The target was a coagulation factor 5/8 type-like protein from Paenibacillus, or possibly a single domain of it.

Target sequence: MALNHEFFFLPNDLHPSNRIEWYYHNRNTWKHKVELSDDIVTYIIDFLNWVPTYNPETKVEGFGLNYYGITFINNEGSKKLLNVLNSWSSLIHEAPDIINFKGPTIWREEPDGDTYWEETRNKISKTKYLLEIQKLIDFAKQSSNNKGYIMHYGI

The starting design was a helical minibinder of 76 residues: SPSKELKSKFEIKLKATRLEGFPLKEFAQRFLRFLNRNPSDSPAFKKAAKLAFKMLKDSDISTQEAIAKIKDILNQ

Here is the predicted structure of the unmutated complex.
Amino acid sequence: MALNHEFFFLPNDLHPSNRIEWYYHNRNTWKHKVELSDDIVTYIIDFLNWVPTYNPETKVEGFGLNYYGITFINNEGSKKLLNVLNSWSSLIHEAPDIINFKGPTIWREEPDGDTYWEETRNKISKTKYLLEIQKLIDFAKQSSNNKGYIMHYGI
Amino acid sequence: SPSKELKSKFEIKLKATRLEGFPLKEFAQRFLRFLNRNPSDSPAFKKAAKLAFKMLKDSDISTQEAIAKIKDILNQ
């Protein structure tokens, strides 16, 4: 079962004083939310590290997503995010209909109690991959036009 | 010790994401992902992983109780 990074498109005049409380109250009802599987995020994480971001909990400007925390992406960061994601979308168009890529290494336990670490391979349809990336592209377009900002909640 | 190091990393994750706010099954999925990203052969790791699988299948404990049990397991 895939875990999802959650991305919220928030209006510029909405800045919750308690962001974690806002998240738990709104995560299931906020209309402008995109979920992107951790498998996809992990696959592209090195390229997401080119995107300027802000950690509102530490109040530090930085780069990329806070994998275990909250990340803000404003209009400037969203311009870079949009370009990165559009480039990935163009590259993925060249992929076969079924994309195989490296997944996370996972711990396994056999019925007899033996344990081992297994490397995983993820199969995803090109169409599904492009659709999930497009959801975030749409947020980045709006944020790059200063229509709001993106709040990411990690896993 | 390896289990103490894992406990410290887990406590950092708890503070950053406030995992106690999730229903038990969502917490368990995130905890398993955390374990998979911090691999270890220690008995504490194996006990924590078995608890996490139990939480995914059938458990009546709260997320706060699960966190307390995990901290105890990792404190060994």

The site on the target included a helical patch bearing Ile20, Tyr23 and Tyr24 with the nearby loop residue Arg27, an acidic pair at Asp38 and Asp39, the loop tyrosines Tyr67 and Tyr68, and strands displaying Trp107 and Trp117. All structures and effects described here came from computer prediction, and no binding was measured. Each variant was compared with its parent, the best design at that point.

The first variant was Phe22Leu/Asn38Asp. Binder Phe22, in the loop after helix 1, lay against target Tyr23, Tyr24 and Arg27, while binder Asn38 only grazed target Tyr68. Predicted binding was greatly reduced, and the model could not place the variant reliably. Loss of the aromatic ring or the added negative charge could have been responsible.

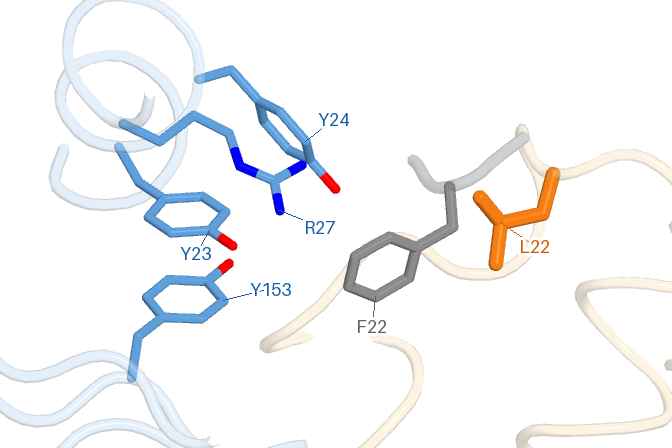
Phe22Leu beside target Tyr23, Tyr24, Arg27 and Tyr153, with the old side chain in gray, the new one in orange and target residues in blue. Only one of the repeated predictions is pictured each time, with dashes for its possible hydrogen bonds; the description keeps to bonds found in a majority of the models.

Glu26Asp shortened an acidic side chain in binder helix 2 that formed a salt bridge with target Arg27. The result was a large predicted loss, with no dependable bound structure. Aspartate keeps the charge but is one methylene shorter and less suited to a helix, so reach or local stability may have suffered.

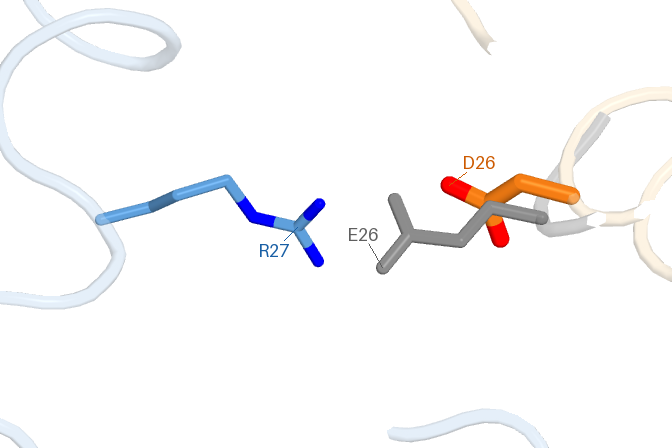
Glu26Asp and target Arg27.

Ile70Val removed a methyl group from binder helix 4, at a position with no consistent target contact. This variant was expected to be a stronger binder and became the parent. Valine made no consistent contact either, and binder Gln29 ceased to touch target Leu3. The contacts did not explain the gain.

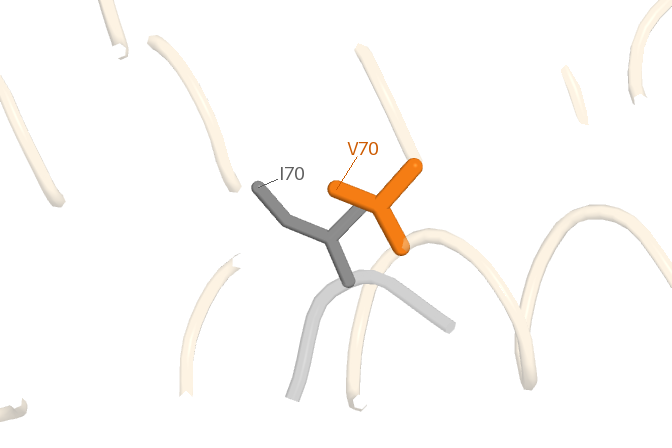
Ile70Val, with no target residue near enough to be shown.

In helix 3, Ala49Met enlarged a small binder residue that rested on target Trp107. It was predicted to impair binding severely. Methionine still met Trp107, but far away the binder lost the packing of Ala16 on target Tyr68 and the backbone hydrogen bond from Thr17 to target Tyr24, while its Gly21 gained one to Tyr24. The longer side chain probably shifted the way the whole binder sat.

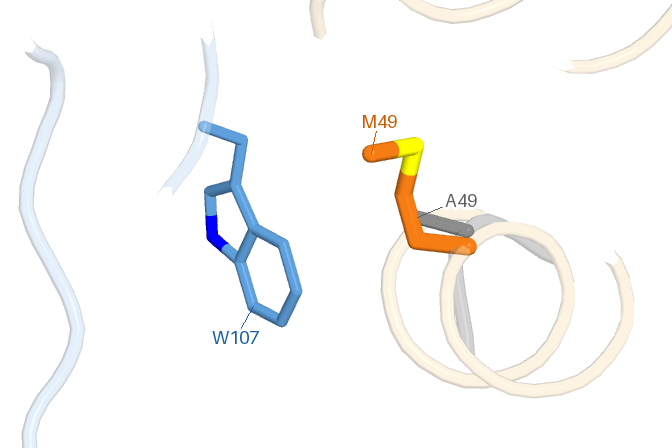
Ala49Met and target Trp107.

Phe22Met/Arg33Asn altered the binder's loop and helix 2. In this parent, Phe22 also reached target Tyr153, and Arg33 lay along target Leu3 and Ile155 while pairing with Asp38. The variant was expected to be a far weaker binder, and its position on the target was uncertain. Asparagine has neither the length nor the charge of arginine, but the missing ring at position 22 may have mattered as well.

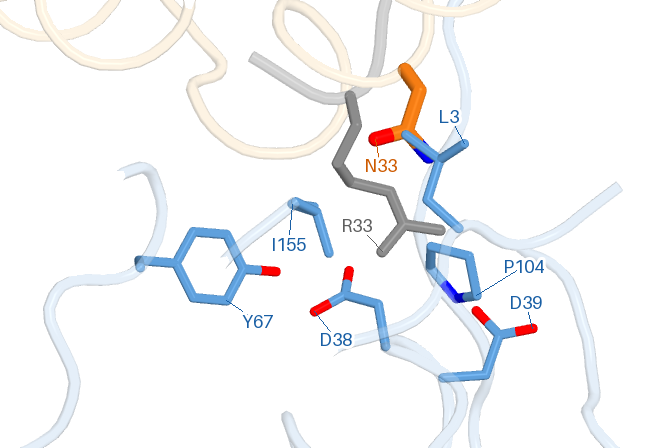
Arg33Asn among target Leu3, Asp38, Asp39, Tyr67, Pro104 and Ile155.

Ala16Trp/Gln29Asp replaced a helix 1 alanine that sat against target Tyr68 and a helix 2 glutamine that touched target Met1. Predicted binding fell sharply, and no trustworthy complex emerged. Tryptophan may have been too bulky for the space, although an aspartate beside a hydrophobic residue could also have been costly.

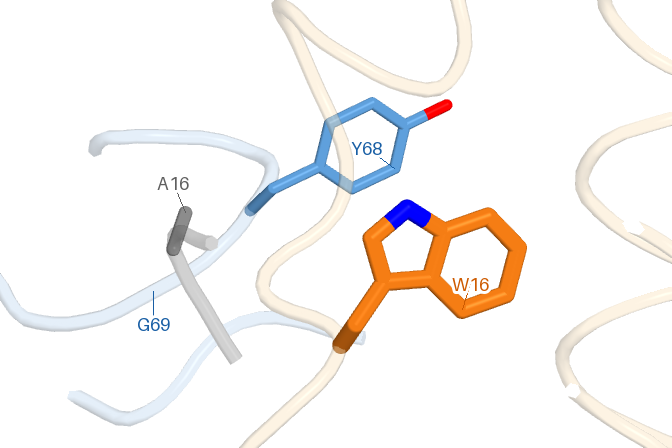
Ala16Trp, superimposed on the parent's pose, with target Tyr68 and Gly69.

Ala16Trp/Glu26Val combined the same replacement opposite target Tyr68 with removal of the binder's partner for target Arg27. A large predicted loss followed, again without a reliable placement. Crowding at position 16 would fit both tryptophan variants, but valine cannot form a salt bridge, and that alone might have sufficed here.

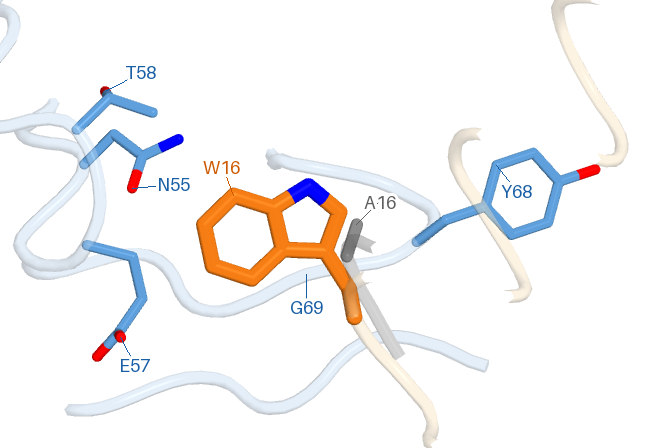
Ala16Trp with target Asn55, Glu57, Thr58, Tyr68 and Gly69.

Lys13Phe/Phe22Leu changed binder Lys13, which leaned on target Tyr68 from helix 1 and hydrogen-bonded to the backbone of Ile155, together with the loop phenylalanine among the target's tyrosines. Predicted binding was reduced. Phe13 kept the Tyr68 contact without the hydrogen bond, and Leu22 touched only Tyr24. Binder Arg18 exchanged its backbone hydrogen bond to target Tyr24 for a salt bridge with Glu57. Some new packing appeared elsewhere, including binder Phe34 on target Tyr68, but apparently too little to compensate.

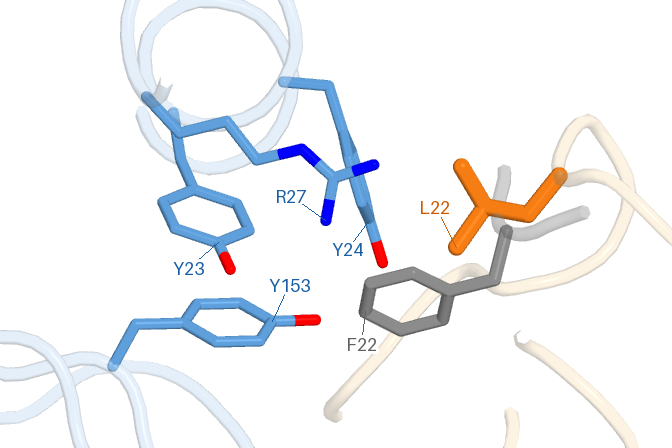
Phe22Leu with target Tyr23, Tyr24, Arg27 and Tyr153.

Phe22Met/Arg37Lys again replaced the ring beside target Tyr24, along with a helix 2 arginine that packed against target Tyr67 and hydrogen-bonded to it. The pair was predicted to impair binding greatly, leaving no well-defined complex. Lysine preserves the charge but lacks the flat guanidinium group that suits a tyrosine neighbor. Its effect could not be separated from that of the methionine.

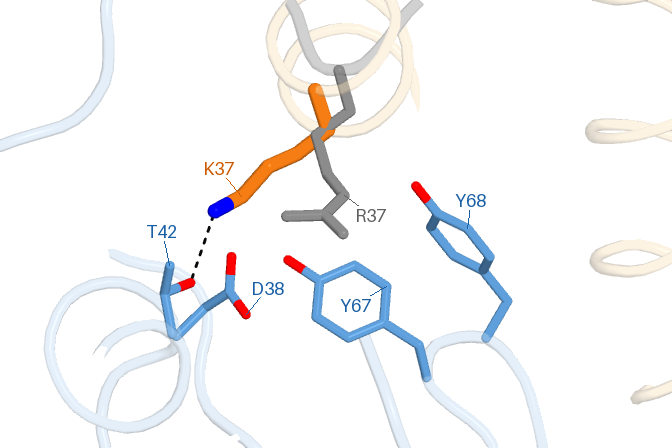
Arg37Lys near target Asp38, Thr42, Tyr67 and Tyr68.

Pro39Arg lay in the binder loop after helix 2, where proline rested on target Trp117. Predicted binding was improved, and the replacement was carried forward. Arginine retained the tryptophan contact and added a salt bridge with target Glu119. Its long side chain, ending in a positive charge, seemed well matched to an aromatic ring with an acid nearby.

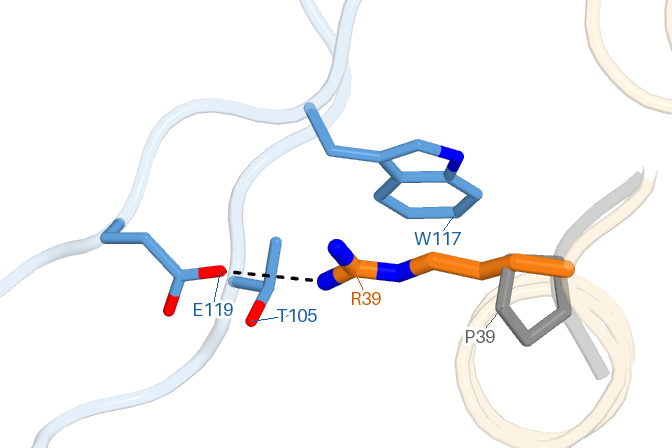
Pro39Arg with target Thr105, Trp117 and Glu119.

Phe22Met/Phe53Val removed two binder rings: Phe22, now against target Tyr23, Tyr24 and Tyr153, and Phe53 in helix 3, against target Trp107 and Glu109. This variant was expected to be a weaker binder. Met22 reached only Tyr24, and Val53 only Trp107. Binder Thr17 also lost its backbone hydrogen bond to target Tyr24 and its packing on Tyr153, although binder Arg30 gained a contact with target Ile155. As with leucine earlier, a nonaromatic residue at position 22 covered less of the tyrosine patch, which plausibly contributed.

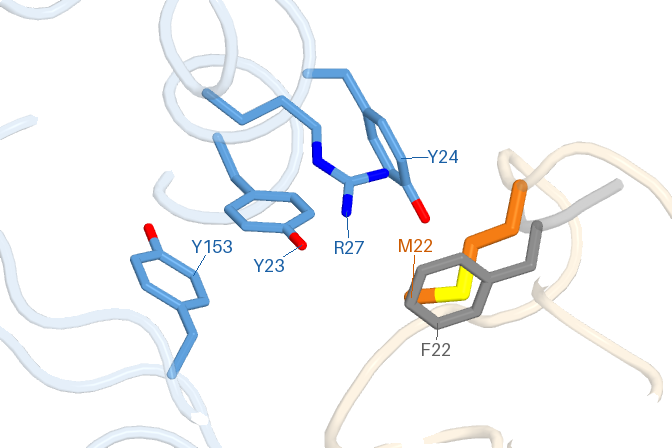
Phe22Met with target Tyr23, Tyr24, Arg27 and Tyr153.

Arg39Tyr/Leu56Asn exchanged the binder arginine that engaged target Trp117 and Glu119, and a helix 3 leucine with no regular target contact. The predicted loss was large, and the model settled on no convincing arrangement. Tyrosine could not preserve the salt bridge, and a polar asparagine at position 56 may have disturbed the binder's own packing.

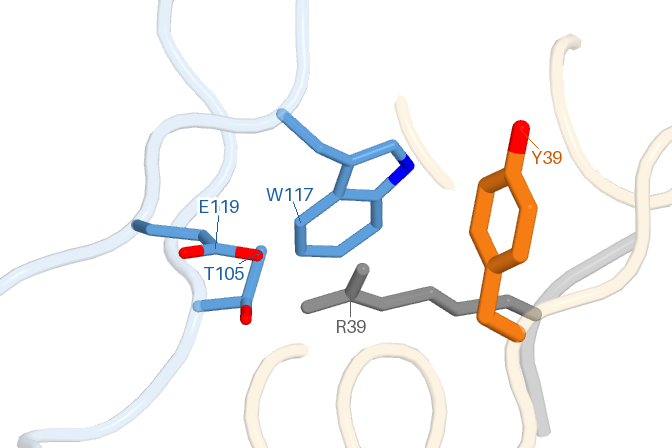
Arg39Tyr with target Thr105, Trp117 and Glu119.

In Lys13Val/Phe45Asn, the binder gave up the lysine that contacted target Tyr68 and Ile155 and a helix 3 phenylalanine lying on target Trp117. Predicted binding was much reduced. Val13 still touched Tyr68 but could not hydrogen-bond to Ile155, and Asn45 made no lasting contact. Binder Ala16 left Tyr68, and Thr17 lost its backbone hydrogen bonds to target Tyr24 and Tyr153. Despite a new contact between binder Phe53 and target Arg108, the interface appeared to have loosened in both regions.

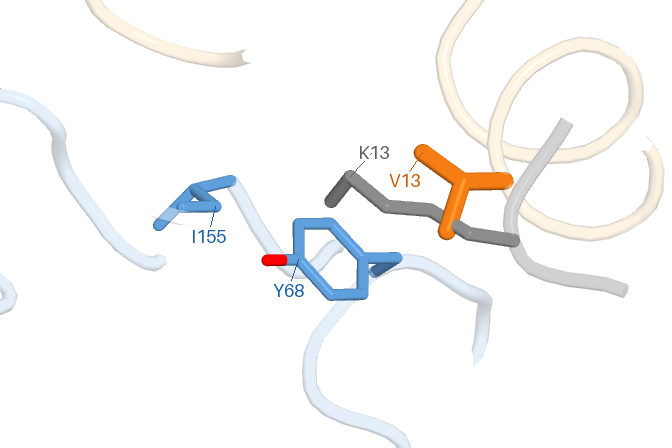
Lys13Val with target Tyr68 and Ile155.

Arg33Gly/Phe34Trp changed neighbors in binder helix 2. Arg33 packed against target Leu3 and Ile155 and formed salt bridges with Asp38 and Asp39, whereas Phe34 hardly reached target Tyr68. The variant was expected to be a much weaker binder. Trp34 did pack on Tyr68, and binder Arg37 gained a salt bridge with target Asp38, but Gly33 merely brushed Leu3. Losing the arginine's contacts, and putting a flexible glycine in a helix, probably outweighed those additions.

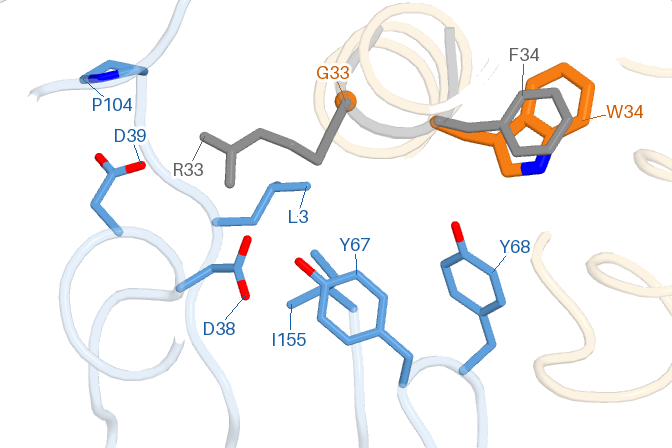
Arg33Gly/Phe34Trp among target Leu3, Asp38, Asp39, Tyr67, Tyr68, Pro104 and Ile155.

Arg18Met replaced a binder loop residue that packed on target Ile20 and made a backbone hydrogen bond to Tyr24. It was predicted to impair binding severely, and the complex could not be modelled with confidence. Methionine could in principle supply both contacts, so they did not account for the loss. The positive charge, not far from target Glu57, may have mattered.

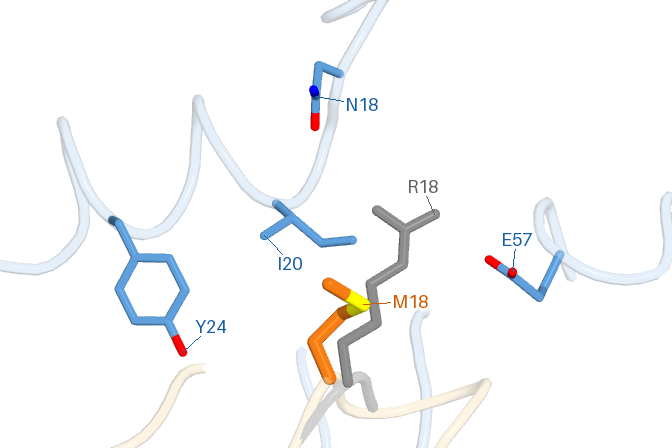
Arg18Met with target Asn18, Ile20, Tyr24 and Glu57.

Gly21Phe/Phe53Leu added a ring to the binder loop, where glycine scarcely touched target Tyr24, and removed the helix 3 ring that met target Trp107 and Glu109. The outcome was a predicted gain, and both replacements were retained. Phe21 packed against Tyr24, while Leu53 kept the Trp107 contact and lost that with Glu109. Fuller coverage of Tyr24 was a plausible reason, but neither replacement was tested alone.

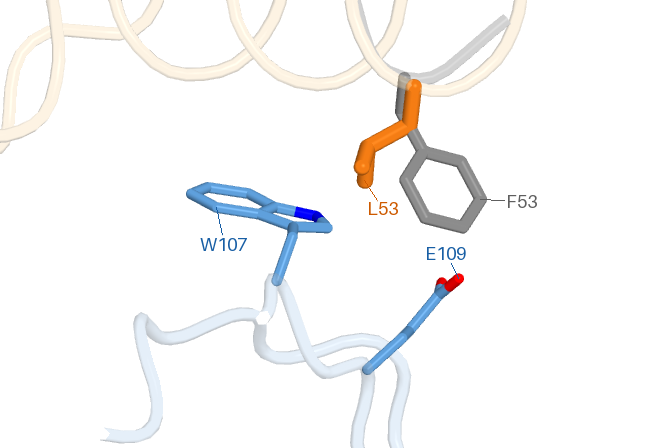
Phe53Leu with target Trp107 and Glu109.

That variant was the best overall. It carried Gly21Phe/Pro39Arg/Phe53Leu/Ile70Val, had a confidently modelled interface, and was expected to be a far stronger binder than the starting design.

Final sequence: SPSKELKSKFEIKLKATRLEFFPLKEFAQRFLRFLNRNRSDSPAFKKAAKLALKMLKDSDISTQEAIAKVKDILNQ

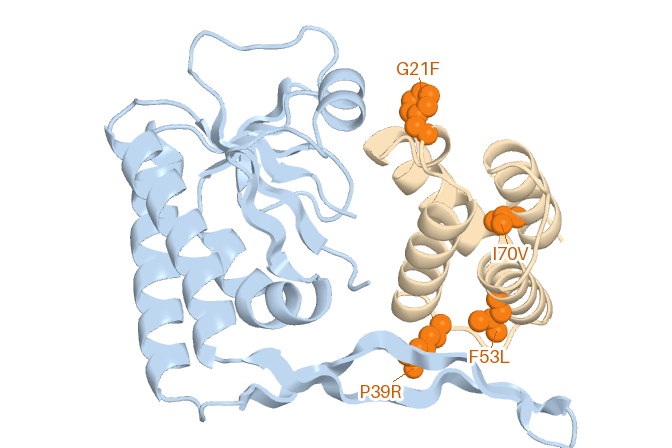
The final complex, with the target in pale blue, the binder in pale orange and side chains that differ from the start as orange spheres.

Against this target, the predictions favored aromatic binder residues at positions 21 and 22 to cover target Tyr24, arginine at 18 beside target Ile20, and backbone hydrogen bonds from binder Thr17 and Arg18. They favored long charged side chains opposite the target's charges: binder Glu26 for target Arg27, binder Arg33 for target Asp38 and Asp39, and binder Arg39 for target Glu119 beside Trp117. Binder Lys13 and a small Ala16 suited the surface around target Tyr68, and binder Arg37 suited target Tyr67. The target's tryptophans were best met by binder Phe45 on Trp117 and by Ala49 and a hydrophobic residue such as Leu53 on Trp107.

The clearest changes to avoid, each a large predicted loss on its own, were shortening binder Glu26, enlarging Ala49 to methionine and replacing Arg18 with methionine. The predictions also disfavored tryptophan at 16, leucine or methionine at 22, and replacement of binder Lys13, Arg33, Arg37 or Phe45, although that evidence came only from paired replacements.